Minibinder design against an Agaribacter DUF3016 domain-containing protein

The site on this target, a DUF3016 domain-containing protein from Agaribacter, posed a problem of mixed chemistry. Flexible, positively charged lysines and arginines lay beside aromatic and aliphatic side chains, spread over helices and loops, and one small binder had to accommodate both kinds of surface.

Target sequence: MNKRKLTCAVMFTAMFTSSVVLADEEENYVSEIDNGKVSIEWVKPKEFHDVIPSGHISPRPKYRKFVFNRLHKHFEKLSEKLPEGYALELLVTDLDMAGDTRRNFNNVRVLQRIDIPRMEFSYQLKDANGSIVSNNQVKIKDMNFLDGLSTIQRHRALFYEREMISEWFEKEFKQVINS

Starting binder, 72 residues: MTAEEQVERLKRYIAGAKEDLERNATTEKALFYHQGVLNVIVFSGGDEVSPEEMELYEEFEDYAMRKLEELQ

In silico complex, binder last:
Amino acid sequence: MNKRKLTCAVMFTAMFTSSVVLADEEENYVSEIDNGKVSIEWVKPKEFHDVIPSGHISPRPKYRKFVFNRLHKHFEKLSEKLPEGYALELLVTDLDMAGDTRRNFNNVRVLQRIDIPRMEFSYQLKDANGSIVSNNQVKIKDMNFLDGLSTIQRHRALFYEREMISEWFEKEFKQVINS
Amino acid sequence: MTAEEQVERLKRYIAGAKEDLERNATTEKALFYHQGVLNVIVFSGGDEVSPEEMELYEEFEDYAMRKLEELQ
Repeated sequence: MNKRKLTCAVMFTAMFTSSVVLADEEENYVSEIDNGKVSIEWVKPKEFHDVIPSGHISPRPKYRKFVFNRLHKHFEKLSEKLPEGYALELLVTDLDMAGDTRRNFNNVRVLQRIDIPRMEFSYQLKDANGSIVSNNQVKIKDMNFLDGLSTIQRHRALFYEREMISEWFEKEFKQVINS
Repeated sequence: MTAEEQVERLKRYIAGAKEDLERNATTEKALFYHQGVLNVIVFSGGDEVSPEEMELYEEFEDYAMRKLEELQ
């Protein structure tokens, strides 16, 4: 019996437990970094394919916020390469983290060859005057993430996701960064 | 548990973990063990990971990476 955040602000001719209101099972998440160049909205994050903590009982909303805030911080780090006054706006619609959640005592995901990280989003890049310099719909995946398995850095949380984002960012904004 | 208590718990654990790793032979297993306990601490309290918790988490990751590089 689902009840919503509203007791379903509903108009009923009969009393019952169902909702008339369109239930939004999860609101979008807006990550925030003070004085940053990047703004990110994460659309319906419960519907993302894989943002699940490995092998422990952490509340999933807390883990998702951790992931989103850390990836946002990485976008901010990359955005330092952009010219002064530029701003990057993202609307993220899917995230599928690398690896498998079947095993891990320390929340490090166990990787298998077929567990390629993936991300889907749209973005707008604006210059210092607020004019759109670039925008696109993006579906990225790191087809080369197995080449990074030997690096010691792979043990950092979100290493593969951040490498995927870095590779995309540098390729996408090569002309802008080159200035 | 309050956000302040959560941060203090994390600081205390990190200090002990660093002491353990400096006094004993650092191994990949010991680093993974400490990372696992850190994850339990960070994700077991509160509704969000605070900015201070995230910074402490990242500082330990940086420390751990330096120790792992010394093993190579």

All structures and binding effects described here were computed, and confirming them would take experiments.

The starting binder met the target with helix 2, helix 3 and the loop between them. Its F43, V49 and Y57 gathered around target F66, while its E48, E58, E61 and D62 paired with target K65, K73, R70 and R156, respectively. Each variant was made from, and compared with, the baseline, meaning the best design up to that point. All mutations were in the binder.

1. Q to M at position 35 changed a helix 2 residue that had no steady contact with the target. For this variant, the interface was predicted to bind about as well as before, and the baseline was kept. The methionine found no lasting partner either, and a new hydrogen bond from binder E69 to target Q153 brought no evident benefit.

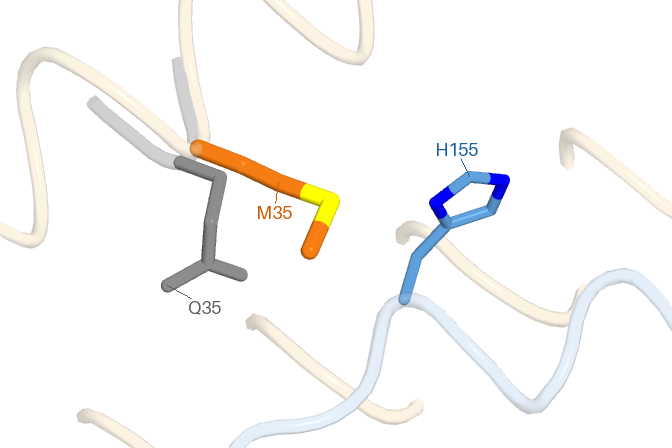
Q to M at position 35 near target H155, with the old side chain in gray, the new one in orange and the target in blue. In every panel, a dashed line is a polar contact in that particular model; the text follows the consensus of the predictions, so the two can differ.

2. M to P at position 1 replaced the N-terminal residue, which did not engage the target. Our calculations indicated that the mutation favored complex formation, and it entered the baseline. Proline made no steady contact, but the binder shifted: its E28 paired with target R154, its Q35 rested on target H155, and its N39 hydrogen-bonded to the backbone of target S54. The salt bridge from binder E58 to target K73 was lost. The effect was presumably indirect, and the contacts did not reveal how proline caused it.

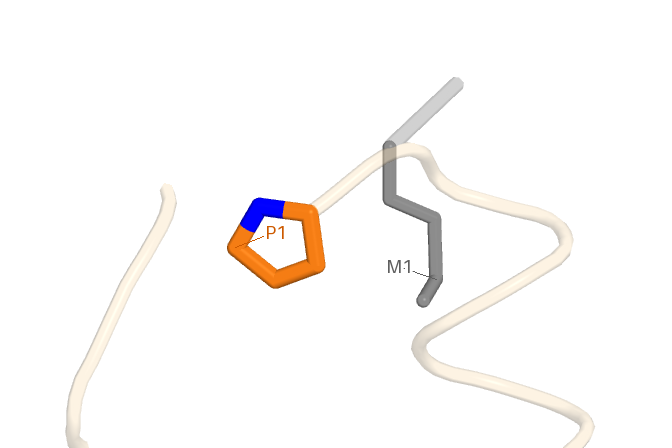
M to P at position 1, with no target residue near enough to be drawn.

3. Y to F at position 57 removed the hydroxyl from a helix 3 ring that lay against target F66. The variant roughly tied with the baseline on predicted affinity and was not kept. The phenylalanine leaned on target A157 instead, with small gains and losses elsewhere, suggesting that the hydroxyl contributed little.

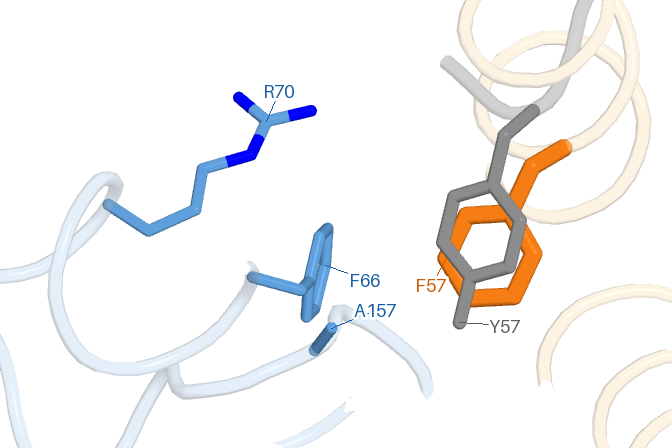
Y to F at position 57, with target F66, R70 and A157.

4. E to A at position 48 truncated a loop residue that by then only grazed target K62 and K65. In the model, this yielded a binder that gripped the target about as firmly, so the baseline stood. Alanine still brushed target K62. Despite the neighboring lysines, the acid appeared dispensable in this pose.

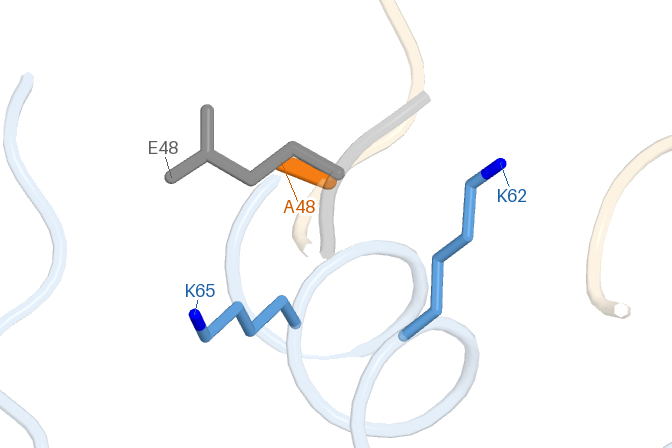
E to A at position 48, with target K62 and K65.

5. G to Q at position 46 added a side chain to a loop residue in light contact with target K62. Binding was expected to be weaker than the baseline's, and glycine stayed. The glutamine only skimmed target P61, while target K62 lost its contact with binder F43 and its hydrogen bond to the backbone of binder G45. Glycine allows backbone angles that other residues resist, and the loop may have needed them to fit around that lysine.

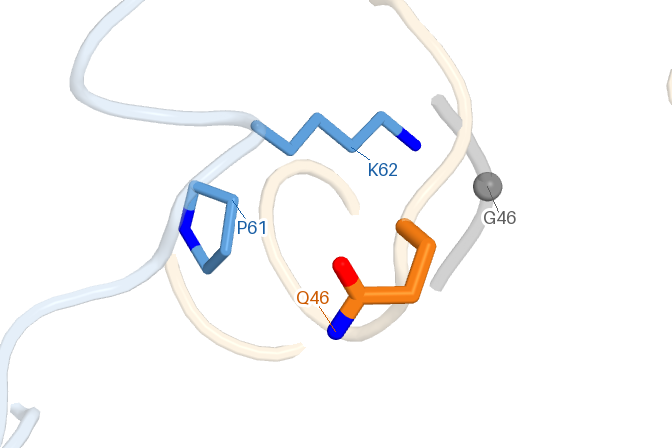
G to Q at position 46, with target P61 and K62.

6. F to M at position 43 exchanged a helix 2 ring that sat against target K62, Y63 and F66. The interface was predicted to bind far better, and this variant became the baseline. Methionine kept those partners and also reached target S58 and P59. Elsewhere, the backbone of binder G46 hydrogen-bonded to target K62 and binder M54 settled against target N69 and R70, although some helix 2 contacts were lost. A flexible hydrophobic chain probably followed this uneven surface better than a rigid ring did.

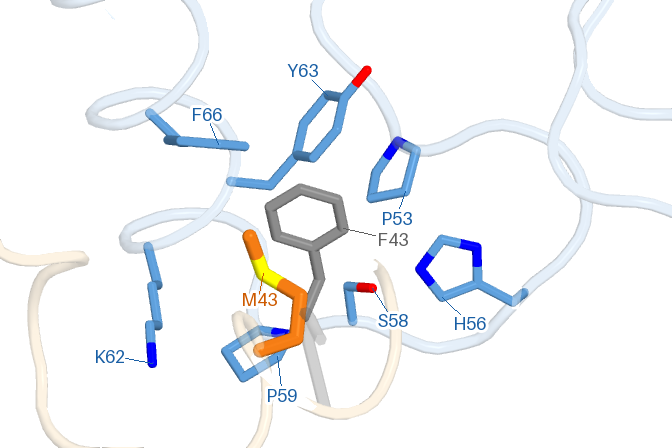
F to M at position 43, with target residues including S58, P59, K62, Y63 and F66.

7. E to D at position 55 shortened a helix 3 acid that had no stable target partner. Our calculations indicated that this disfavored complex formation, and it was dropped. The aspartate did form a salt bridge with target K73, so the contacts did not explain the loss. One possibility was that aspartate, a poor helix former, cost more in helix stability than the ion pair returned.

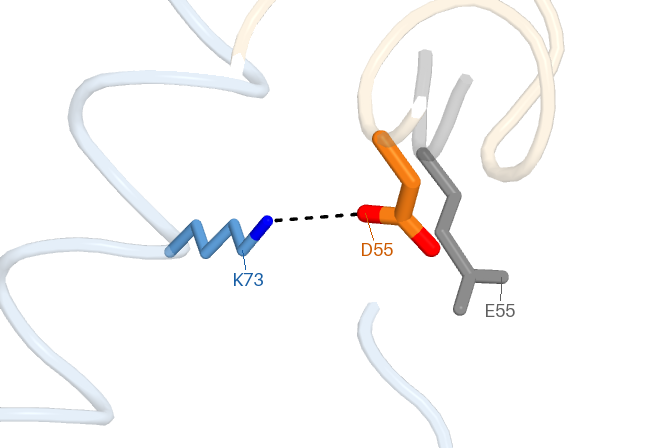
E to D at position 55, with target K73.

8. E to M at position 28 put a hydrophobic chain in place of a helix 2 acid that, in this baseline, made no consistent target contact. On computed affinity the two designs were about level, and the baseline was unchanged. Methionine only glanced off target H155, probably burying too little surface to matter. New hydrogen bonds from the binder's loop to target K62 and Y29 gave no clear advantage.

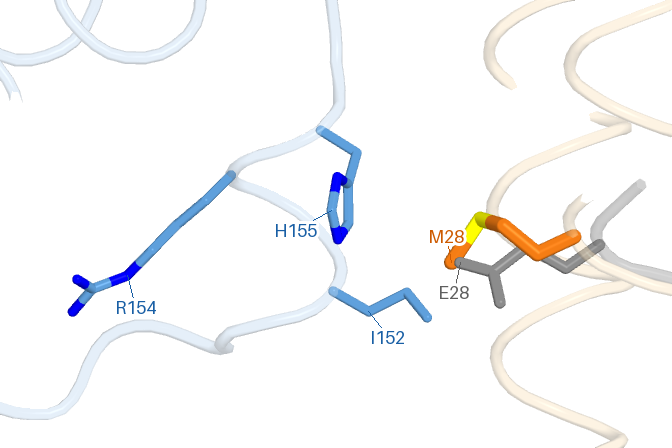
E to M at position 28, with target I152, R154 and H155.

9. M to R at position 54 placed a positive charge on helix 3, where methionine had nestled against target F66, N69 and R70. This yielded a binder predicted to grip far less firmly, and it was discarded. The complex could not be modelled reliably, so no new contacts could be assigned. Arginine probably gave up hydrophobic packing while being repelled by target R70 and K73.

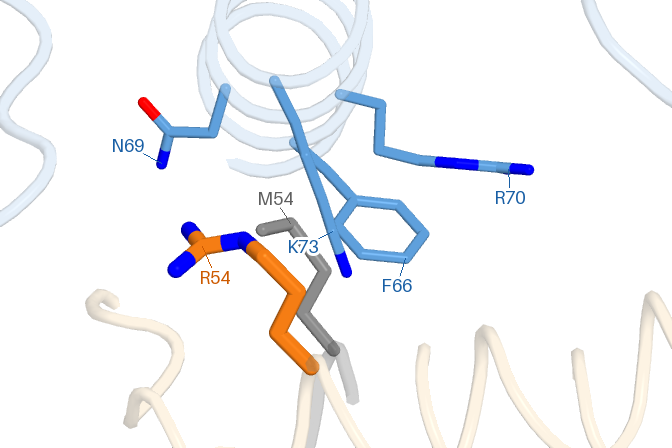
M to R at position 54, overlaid on the baseline's pose, with target F66, N69, R70 and K73.

10. L to F at position 68 enlarged a residue late in helix 3 that scarcely reached target I152. Binding was expected to be stronger than the baseline's, and the mutation was carried forward. The ring lay against both I152 and H155 of the target, and the pose moved. Binder Q6, L31 and H34 picked up target K62, H155 and R156, respectively, while binder F32, V42 and M43 gave up some contacts. The larger side chain likely filled a gap that leucine had left, though the repositioning may also have contributed.

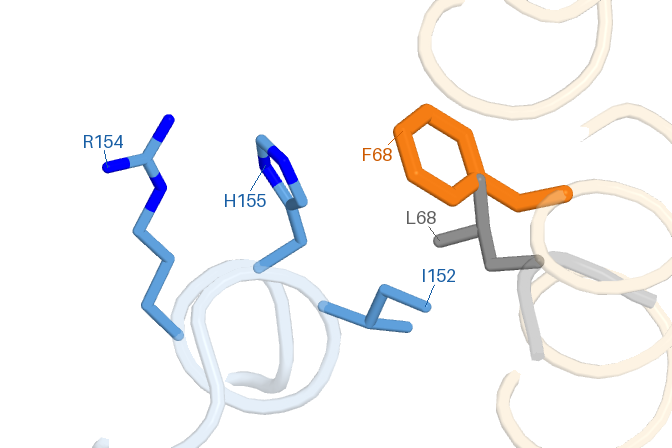
L to F at position 68, with target I152, R154 and H155.

11. D to Y at position 62 substituted a neutral aromatic residue for a helix 3 acid that was salt-bridged to target R156. The modelled interface bound far worse, and aspartate was retained. Tyrosine found no steady partner, and the binder shifted, losing the contacts made by its Q6, L31 and H34, although its M43 gained target Y63. The ion pair probably helped to hold the whole pose, and the bulk of tyrosine may have added to the disruption.

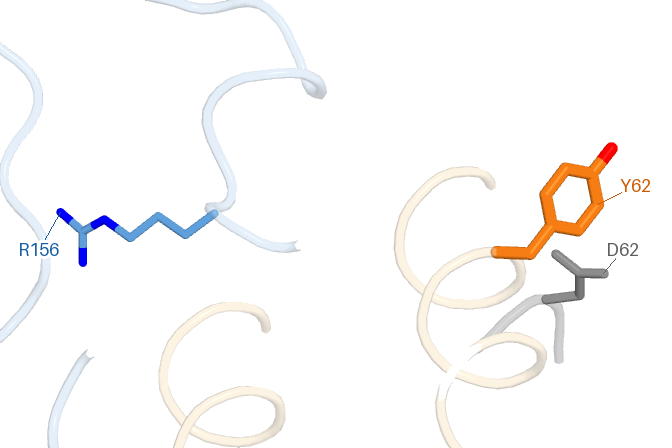
D to Y at position 62, with target R156.

12. E to K at position 61 reversed the charge of a helix 3 residue that bridged target R70 and R156 and hydrogen-bonded to the backbone of target A157. Our calculations indicated that this strongly disfavored complex formation, and the baseline was kept. No trustworthy binding geometry emerged. Glutamate had linked two separate stretches of the target, and lysine presumably replaced that link with repulsion from both arginines.

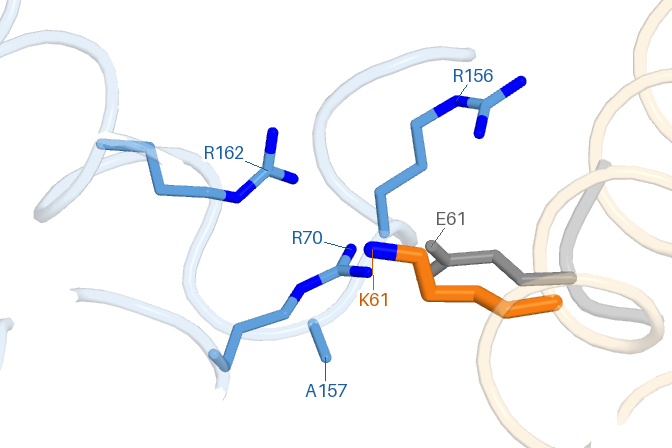
E to K at position 61, overlaid on the baseline's pose, with target R70, R156, A157 and R162.

13. V to L at position 42 lengthened a helix 2 side chain in contact with target P59 and Y63. Against the baseline, the variant approximately tied on predicted affinity and was set aside. Leucine touched target K62 and Y63, while hydrogen bonds from binder Q6 and E48 to that lysine disappeared. The larger residue seemed to trade contacts without improving the fit.

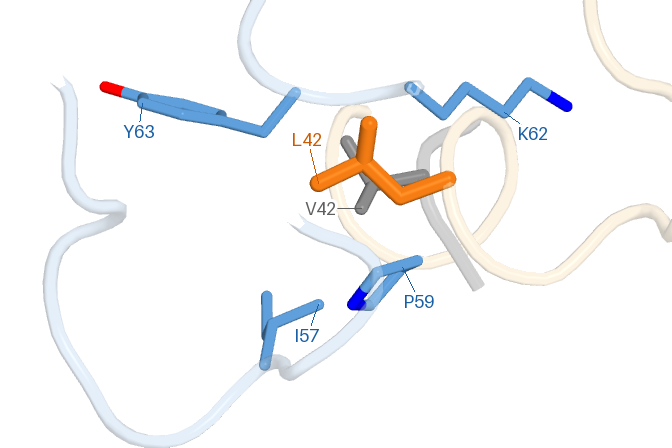
V to L at position 42, with target I57, P59, K62 and Y63.

14. V to I at position 49 added a carbon to a loop residue that rested on target K62, K65 and F66 and made a backbone hydrogen bond to target N69. The resulting binder was computed to grip about as firmly, and valine stayed. Isoleucine kept the same packing partners without the hydrogen bond, suggesting that there was room for the extra bulk but little reward for it.

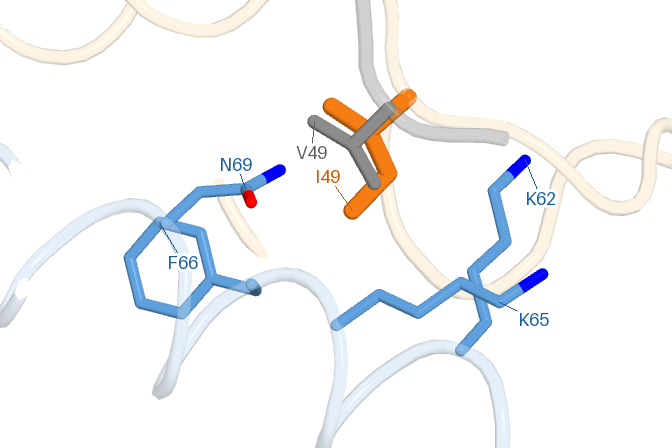
V to I at position 49, with target K62, K65, F66 and N69.

15. H to Q at position 34 replaced a helix 2 ring that lay against target R156. Binding was expected to be on par with the baseline's, and the mutation was not adopted. Glutamine hydrogen-bonded to the backbone of target H155 instead, so one modest interaction apparently stood in for another.

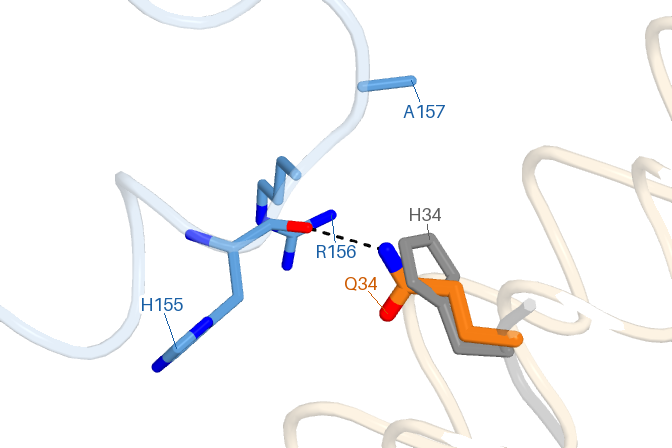
H to Q at position 34, with target H155, R156 and A157.

16. E to I at position 55 removed a helix 3 acid that, in the current pose, formed a salt bridge with target K73. The interface was predicted to bind much the same, and the baseline stood. Isoleucine had no lasting target contact, and a few contacts changed around the binder's loop. As with aspartate at this position, pairing with target K73 did not track the outcome, which suggested that this bridge was worth little.

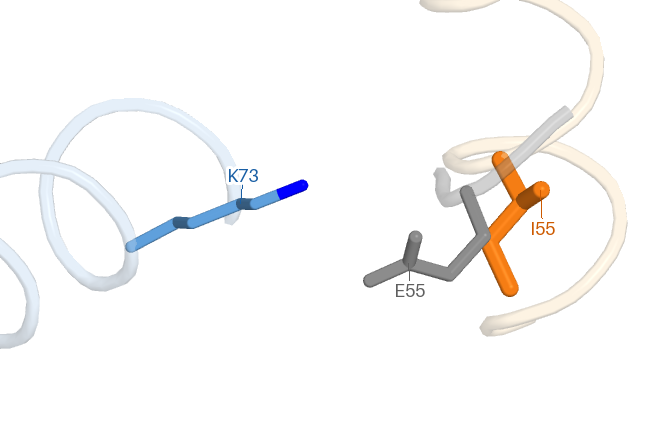
E to I at position 55, with target K73.

The best design overall was variant 10, which combined M to P at position 1, F to M at position 43 and L to F at position 68. It was predicted to bind far better than the starting design, and its interface was modelled with confidence.

Final binder: PTAEEQVERLKRYIAGAKEDLERNATTEKALFYHQGVLNVIVMSGGDEVSPEEMELYEEFEDYAMRKFEELQ

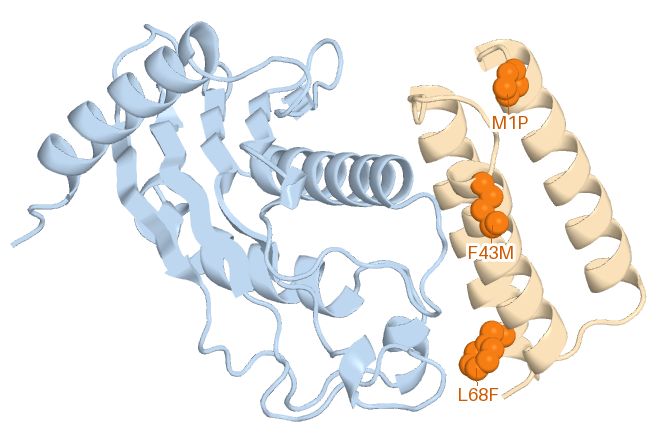
The whole final complex, with the target in pale blue, the binder in pale orange and the side chains that differ from the start as orange spheres.

For this target, the predictions favored a binder with acids facing the arginines and well-fitted hydrophobic residues on either side. Binder E61 and D62 appeared to anchor the interface at target R70 and R156. Flexible methionines suited binder position 43, beside target I57 and P59, and position 54, against target F66, N69 and R70. An aromatic ring suited position 68, against target I152 and H155. Binder positions 42, 49 and 57 covered the patch around target Y63 and F66 and tolerated conservative hydrophobic swaps. Glycine was preferred to glutamine at position 46, and proline to methionine at position 1, the latter for unclear reasons.

The predictions argued against a positive charge at binder position 54 or 61, a bulky neutral residue in place of the acid at 62, and aspartate at 55. The acids at positions 48 and 55, near target lysines, could be replaced at little predicted cost, whereas those facing target R70 and R156 were the ones to preserve.